Target, a Streptococcus DUF1934 domain-containing protein: MKLQLTNHIRFGDETEIIQEIHDCEWREKGGYQYLIYQNTDKEKVVIKYNETELTMSRFSNPQSIMKFFAGKKVLIALPTPMGVQQFLTDTSHYHLDCSCQKLDLHYHLLQAQTEMLFASYHLELSWD

Starting binder, a 120-residue nanobody: EVQLAESGGGLVEPGGSLRLSCAASGRSLSIFPVGWGRQAPGKQRELVATILPSGNTEYVDSVKGRFTISRDNAKNTVYLQMNSLKPEDTAVYYCNAYRILVDGQVKQSWGQGTQVTVSS

The predicted pose of the binder on its target:
Amino acid sequence: MKLQLTNHIRFGDETEIIQEIHDCEWREKGGYQYLIYQNTDKEKVVIKYNETELTMSRFSNPQSIMKFFAGKKVLIALPTPMGVQQFLTDTSHYHLDCSCQKLDLHYHLLQAQTEMLFASYHLELSWD
Amino acid sequence: EVQLAESGGGLVEPGGSLRLSCAASGRSLSIFPVGWGRQAPGKQRELVATILPSGNTEYVDSVKGRFTISRDNAKNTVYLQMNSLKPEDTAVYYCNAYRILVDGQVKQSWGQGTQVTVSS
């Protein structure tokens, strides 16, 4: 099974596209669906999702967790070159198409303290 | 891919000032956090200042109040104004652009660097 991630980093009319293609495993447990793959650094990544939320866990040392909830802001903490920083994921669009095996996720990363924009993203997941 | 080119380094006396420039090509800087890192002899490279797409700025404690990062989007250029320079500011200064991927990985682009030497 192949997983394709296409992420558009956006600001105004400017866009950078980051595309990844990985071999993946698909599983279902406890009302959630899972996509499991290795990234380019050979770290395990688990995408846990349903109709309203997605959690992306990268098994680095320490572990990184990106969490998204449809129509809501979610607090996360990430290592950055400026140290560990807190962000909000602000999800404006979340669409799961189970029949087509696709997920669309539009989100902002906001600095948690100020809610000022760090970056904007349109993510497309597809697996088959 | 963004390509970054630094300029404006040199030799300066303690208490002096320098302005570093970072010109970008291949990609607009307006969509990334852009910053300046430095590497002193025998030390690891560390970011000291960042400007976000929003215009918000961040600094490490050792340069707060002395260094100012700014961006000119029309010129696709980022600046570091360094005032009240100290001998411990001596380093190669590198321009940086980074982004956070959806899995939390950080992807960075660095320039070739410009030498700043602060000595009497």
């Amino acid at each position: 099974m192949k997983l394709q991630l296409t992420n558009h980093i956006r600001f105004g009319d400017e866009t950078e596209i980051i595309q990844e293609i990985h071999d993946c495993e698909w599983r279902e447990k406890g009302g959630y669906q899972y996509l499991i793959y290795q990234n380019t650094d050979k770290e395990k990544v688990v995408i846990k999702y349903n109709e309203t939320e997605l959690t992306m866990s990268r098994f680095s040392n320490p572990q990184s967790i990106m969490k998204f909830f449809a129509g809501k802001k979610v607090l996360i903490a990430l290592p950055t070159p400026m140290g560990v920083q807190q962000f909000l994921t602000d999800t404006s669009h979340y669409h799961l198409d189970c029949s087509c095996q696709k997920l669309d996720l539009h989100y902002h990363l906001l600095q948690a303290q100020t809610e000022m924009l760090f970056a904007s993203y349109h993510l497309e997941l597809s697996w088959d | 891919e963004v390509q970054l080119a630094e300029s404006g380094g040199g030799l300066v006396e303690p208490g002096g000032s320098l302005r570093l420039s970072c010109a970008a090509s291949g990609r607009s800087l307006s969509i990334f956090p852009v910053g300046w890192g430095r590497q002193a002899p025998g030390k690891q490279r560390e970011l000291v200042a960042t400007i976000l797409p929003s215009g918000n700025t961040e600094y490490v404690d050792s340069v707060k109040g002395r260094f100012t990062i700014s961006r000119d989007n029309a010129k696709n250029t980022v600046y570091l104004q360094m005032n009240s320079l100290k001998p411990e500011d001596t380093a190669v200064y590198y321009c940086n652009a980074y982004r956070i991927l959806v899995d939390g990985q950080v992807k960075q682009s660095w320039g070739q660097g410009t030498q700043v030497t602060v000595s009497s």

The site was mostly β-strand, with a hydrophobic stretch (target L78, F87, L109, F118) beside a loop carrying P81 and M82. Binder CDR3 reached from there to target M56 and R58, CDR2 lay near Q111, and CDR1 met F11, E14 and E16. Numbering is sequential along each chain, not an antibody scheme. Changed residues are always the binder's, and the partners they touch are the target's. All structures and effects on binding were computed from a model of the interface, not measured.

The first design changed S to N at position 54 in CDR2, where serine had touched target L117 and hydrogen-bonded to its backbone. This variant scored a predicted gain in affinity. N54 kept that bond, added one to Q111 and packed against F11 and M116. The longer amide probably reached partners that serine could not, although binder E58 lost its own bond to Q111. This became the working design.

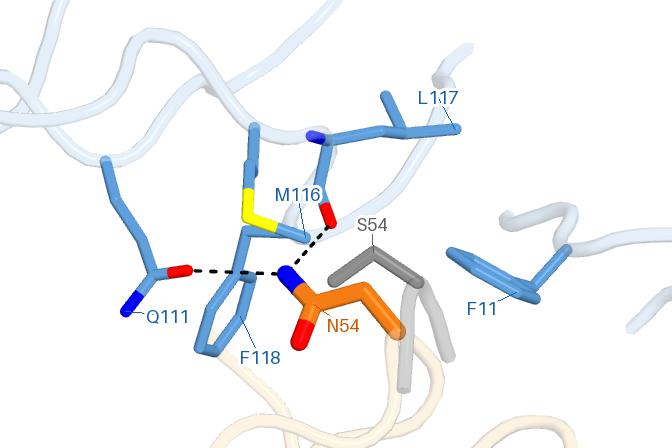
S to N at position 54, with the old side chain gray, the new one orange and target F11, Q111, M116 and L117 blue. Throughout, dashed lines are the polar contacts of just the one model drawn; the text counts only contacts that most of the models share.

Next came D to A at position 103 in CDR3. The aspartate had hydrogen-bonded to target N39, packed on M56 and R58, and bonded to R58 through its backbone. The mutation severely compromised predicted affinity. A103 kept M56 and the backbone bond and added another to S64, but gave up N39 and the packing on R58. Those losses may have mattered in this setting, though binder CDR1 also shed contacts.

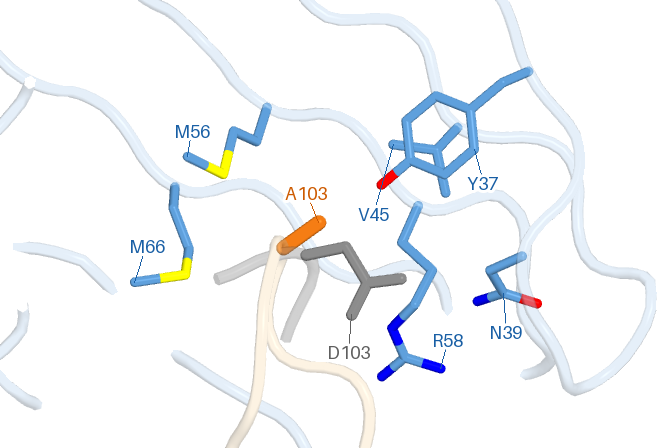
D to A at position 103, near target N39, M56 and R58.

Another design combined Y to W at position 98, D to A at 103 and Q to E at 108. Y98 had lain against target P81 and F118, D103 against N39, M56 and R58, and Q108 against P81. When these entered the working design, predicted binding improved. W98 added T80, E108 stayed on P81, and A103 now retained its packing on R58. The larger ring may have filled the space better, but no single change can take the credit. Alanine's effect evidently depended on its company. All three changes were carried forward.

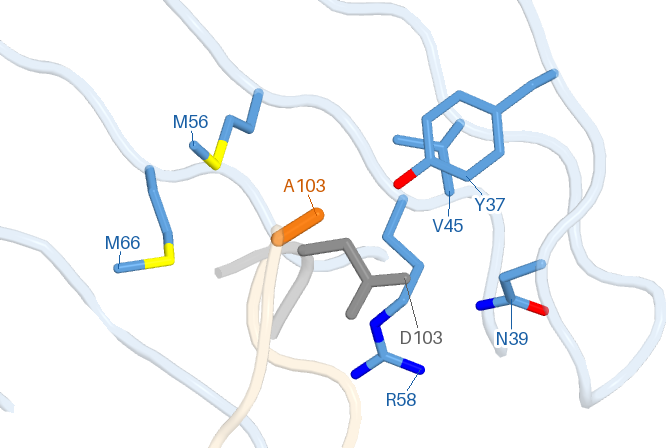
D to A at position 103 in the combined design, near target N39, M56 and R58.

Then came I to N at position 31, P to V at 53 and W to I at 98. I31 had touched target R10, E14 and T15, P53 had touched F11, and W98 had covered T80, P81 and F118. The model said the set greatly weakened the interface. N31 made only glancing contacts, V53 shifted to Q111, and I98 met T80 and M82 but left P81 and F118. Reduced nonpolar packing was a plausible cause.

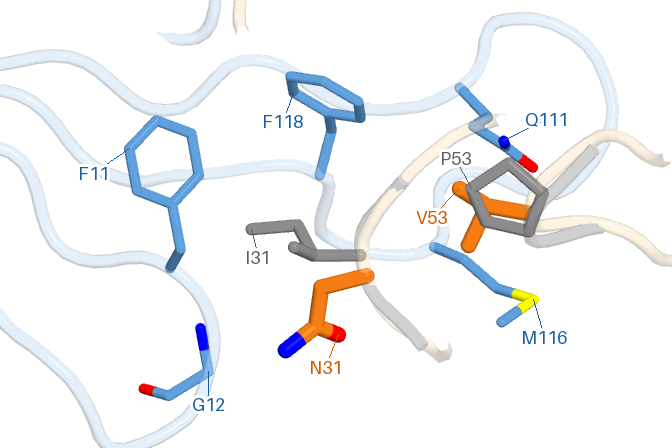
I to N at position 31 and P to V at 53, near target F11, Q111 and F118, with the old binder laid onto the new pose.

The following design changed S to P at position 28, I to T at 100 and L to K at 101. S28 had met target E14 and L101 had met I18, while I100 sat among L78, F87, L109 and F118, its backbone bonded to Y121. This variant showed a large loss in computed affinity. P28 only grazed E14 and K101 stayed on I18. T100 hydrogen-bonded to Y121 but lost the hydrophobic cluster, making it the likeliest, though unproven, culprit.

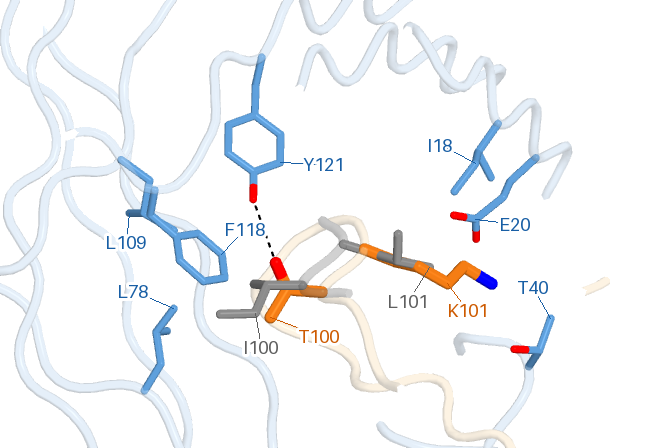
I to T at position 100 and L to K at 101, near target I18, L78, L109, F118 and Y121.

I to L at position 31, L to G at 101 and Q to K at 105 went in together. I31 had rested on target R10, E14 and T15, and L101 on I18. Q105 had packed on N39 and hydrogen-bonded to T40 and D41. The mutations sharply reduced predicted affinity. L31 moved toward F11, G101 lost I18, and K105 formed a salt bridge with D41. Glycine may also have loosened the loop, but the effects could not be separated.

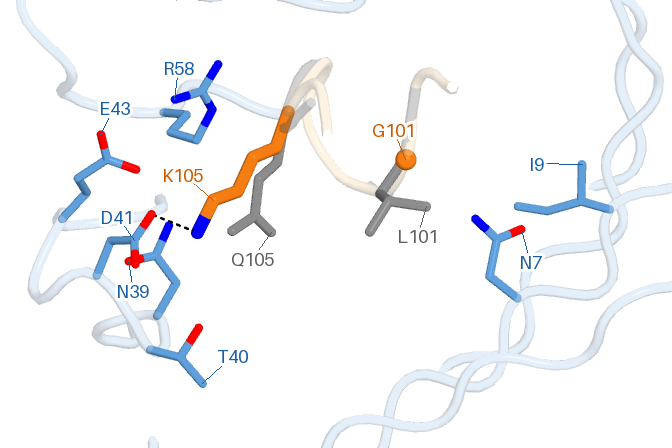
Q to K at position 105 and L to G at 101, near target N7, N39, T40, D41 and R58.

Q to K at position 105 was then tried alone, replacing the amide that had engaged target N39, T40 and D41. With it in the working design, predicted binding declined. K105 again paired with D41 and lay against R58, but left N39 and T40. The salt bridge apparently did not repay the lost hydrogen bonds, and it came with a positively charged neighbor.

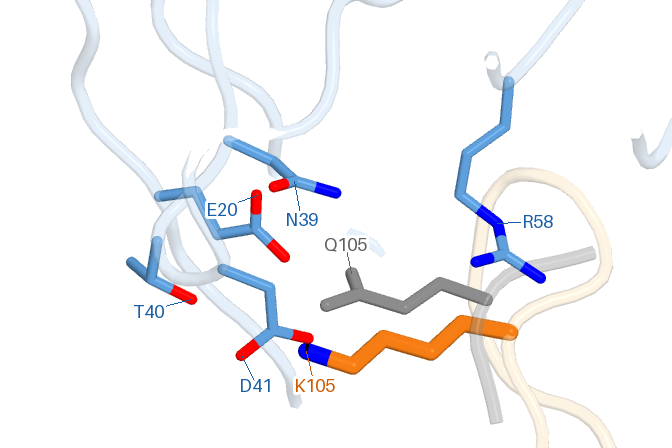
Q to K at position 105, near target N39, T40, D41 and R58.

The next design had I to L at position 31, E to S at 58 and Q to R at 105. I31 had contacted target R10, E14 and T15, E58 had packed on M82, and Q105 had engaged N39, T40 and D41. The model called the interface much weaker. L31 lay on F11 and E14, and S58 hardly reached M82. R105 bonded to T40 and paired with D41, but also sat against R58. Any of the three could have contributed.

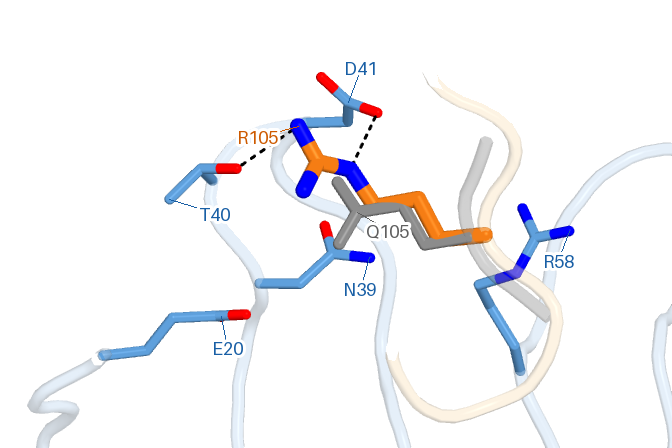
Q to R at position 105, near target N39, T40, D41 and R58.

E to T at position 58 tested, on its own, the CDR2 residue that packed on target M82. The variant registered a large drop in predicted affinity. T58 had no lasting contact with the target. Threonine was probably too short to reach the methionine, though one lost contact hardly explained so large an effect.

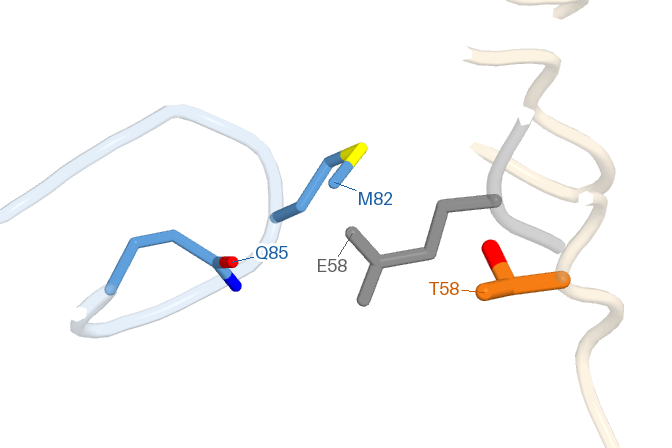
E to T at position 58, near target M82 and Q85.

I to L at position 31 also got a solo test, replacing the side chain that lay along target R10, E14 and T15. The mutation heavily compromised modelled affinity. L31 kept E14 but traded R10 and T15 for F11, and binder F32 and P53 lost contacts too. These isomers differ in where they branch, so shape probably mattered more than hydrophobicity.

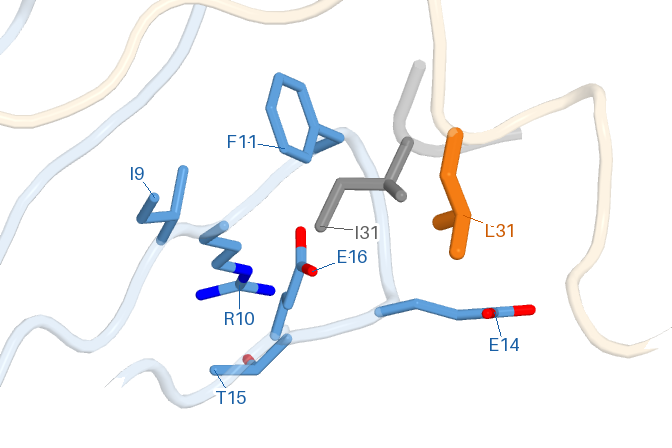
I to L at position 31, near target R10, F11, E14 and T15.

Next were T to V at position 50, L to I at 52 and V to K at 102. T50 had touched target M82, L52 had touched Q111 and F118, and V102 had nestled among L5, M56 and L123. Once they were introduced, predicted binding fell steeply. V50 kept M82, but I52 lost steady contact. K102 kept valine's partners and added a salt bridge to E20. Placing a charge among nonpolar residues may have been costly, as may the lost packing at 52.

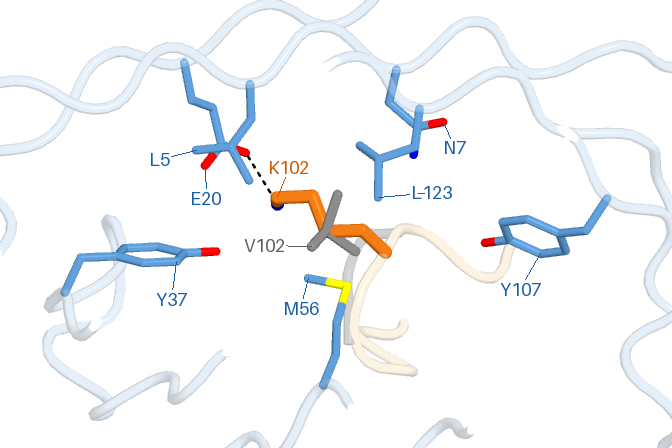
V to K at position 102, near target L5, E20, M56 and L123.

Another set was N to E at position 56, E to S at 58 and Q to E at 105. N56 had hydrogen-bonded to target Q111 and packed on M116, E58 had met M82, and Q105 had engaged N39, T40 and D41. The model said these weakened the interface. E56 and S58 made only faint contacts, while E105 lay on R58 and close to the like-charged E20. Lost hydrogen bonds and repulsion were both plausible causes.

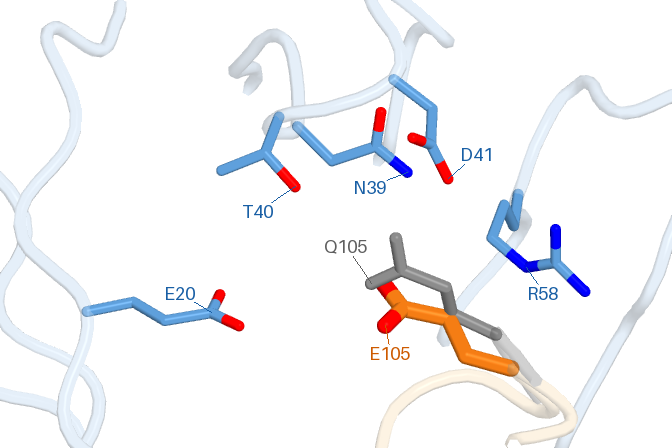
Q to E at position 105, near target E20, D41 and R58.

L to F at position 52 was combined with E to S at 58 and Q to R at 105. The old residues had touched target Q111 and F118, M82, and the N39 to D41 stretch, respectively. This variant scored a large predicted loss in affinity. F52 merely brushed Q111, S58 brushed M82, and R105 again engaged T40, D41 and R58. The aromatic ring may not have fitted leucine's space, though it was not tested alone.

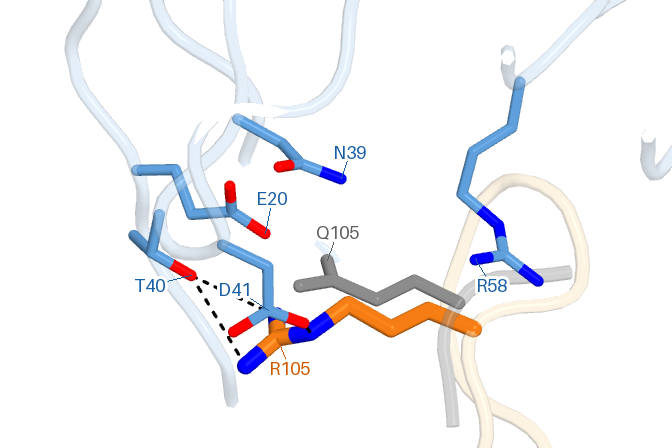
Q to R at position 105 in this combination, near target T40, D41 and R58.

Then came S to N at position 28, P to D at 53 and R to K at 99. S28 had touched target E14, P53 had touched F11, and R99 had formed a salt bridge with E16. The mutations lowered predicted affinity. K99 preserved the bridge and touched F11, whereas N28 and D53 made little contact. Swapping proline's nonpolar ring for a charge was one possible reason.

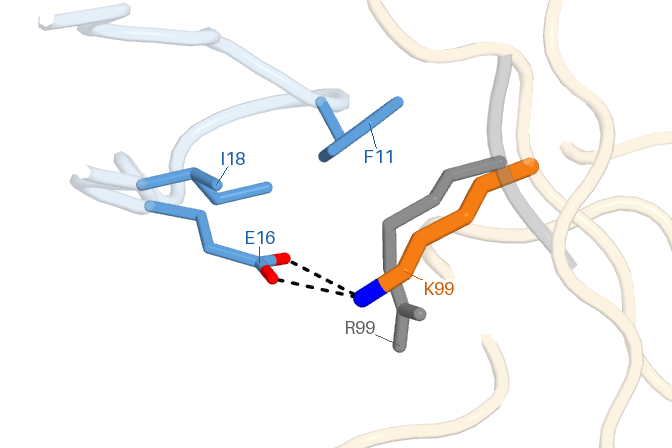
R to K at position 99, near target F11, E16 and I18.

The next design changed L to F at position 52, P to L at 53 and W to S at 98. L52 had packed on target Q111 and F118, P53 on F11, and W98 on T80, P81 and F118. With these in place, computed binding declined greatly. F52 moved to Q85, L53 moved to F118, and S98 held no steady contact. Losing the large ring and rearranging CDR2 could both have hurt.

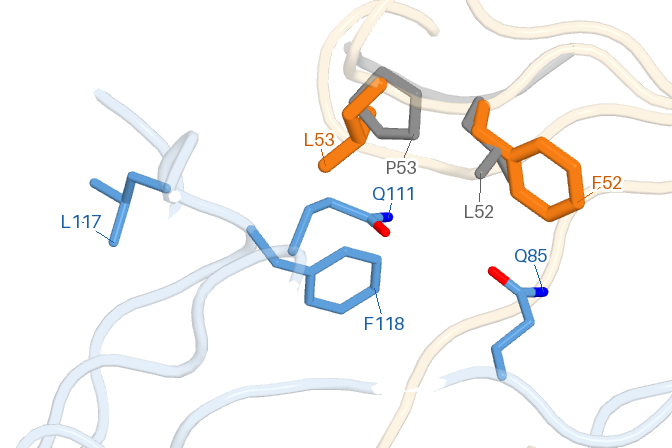
L to F at position 52 and P to L at 53, near target Q85, Q111 and F118, with the old binder laid onto the new pose.

S to H at position 30 replaced a CDR1 residue that only skimmed target F11 and E14. The model said this left the interface about as strong, and the working design was unchanged. H30 made no consistent contact, suggesting a peripheral position. Binder R27 lost its bond to the T15 backbone here, as in many lower-ranked designs, so that loss alone was a poor explanation for them.

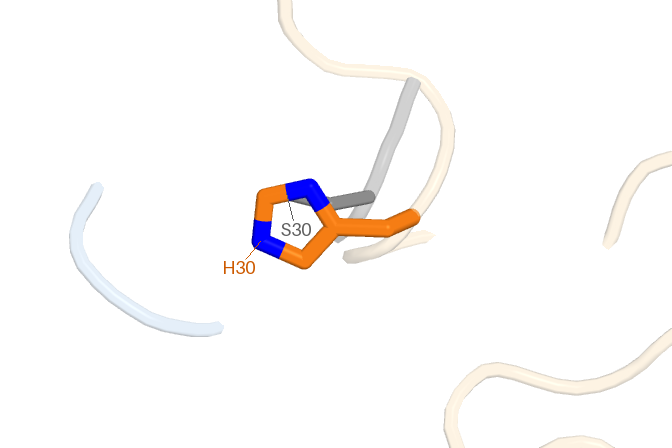
S to H at position 30, with the old binder laid onto the new pose and no target residue close enough to draw.

R to Y at position 99, I to Y at 100 and V to Y at 102 formed another design. R99 had paired with target E16, I100 had filled the L78, F87, L109 and F118 cluster, and V102 had met L5, M56 and L123. The variant showed a large loss in predicted affinity. The tyrosines kept those neighbors and hydrogen-bonded to E16, the P79 backbone and E20, respectively. Crowding or the lost salt bridge may have counted, but the contacts did not settle it.

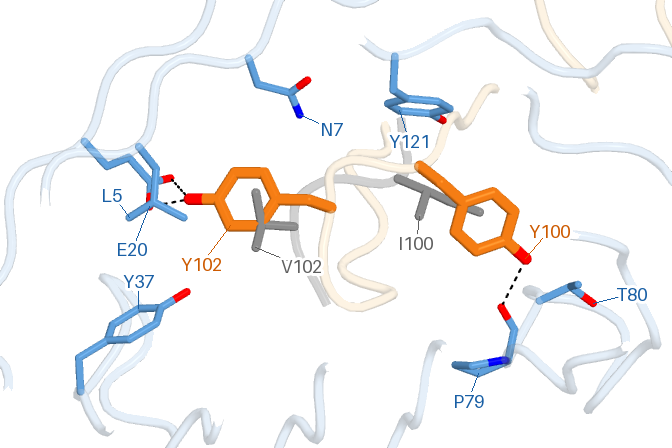
I to Y at position 100 and V to Y at 102, near target L5, E20, P79 and Y121.

E to N at position 58 again altered the residue resting on target M82. The mutation strongly compromised predicted affinity. N58 scarcely reached M82. Like serine and threonine, asparagine is shorter than glutamate and uncharged, so either reach or charge could have mattered.

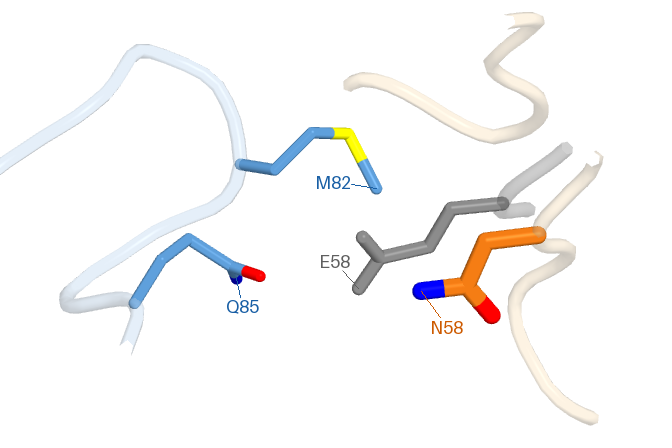
E to N at position 58, near target M82 and Q85.

The best design overall carried S to N at position 54, Y to W at 98, D to A at 103 and Q to E at 108. Its interface was modelled with confidence, and its predicted binding was far better than the starting binder's.

Final sequence: EVQLAESGGGLVEPGGSLRLSCAASGRSLSIFPVGWGRQAPGKQRELVATILPNGNTEYVDSVKGRFTISRDNAKNTVYLQMNSLKPEDTAVYYCNAWRILVAGQVKESWGQGTQVTVSS

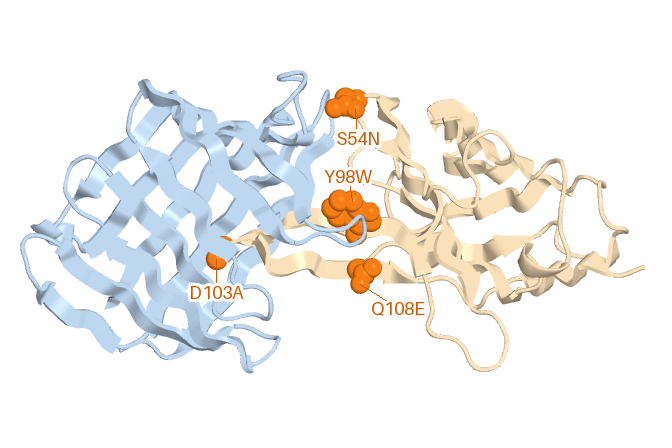
The final complex, with the target pale blue, the binder pale orange and the side chains that differ from the start as orange spheres.

For this target, the predictions favored a CDR3 with compact nonpolar residues, I100 in the L78, F87, L109 and F118 cluster and V102 against L5, M56 and L123. They also favored a large aromatic at 98, over target T80, P81 and F118. Designs with polar or bulky replacements at 100 or 102, or smaller residues at 98, fared badly, though always alongside other changes. Binder L52, P53 and R99 were likewise best kept, on similarly mixed evidence.

Single changes gave the clearest guidance. The predictions preferred asparagine at 54 for target Q111 and the L117 backbone, isoleucine over leucine at 31, glutamate at 58 beside M82, and neutral glutamine at 105 for T40 and D41. Position 30 tolerated histidine, while alanine at 103 helped form a better design only together with W98 and E108. The predictions argued against shortening residue 58, assuming that similar hydrophobic residues are interchangeable, and giving up well-placed hydrogen bonds or packing for a new salt bridge.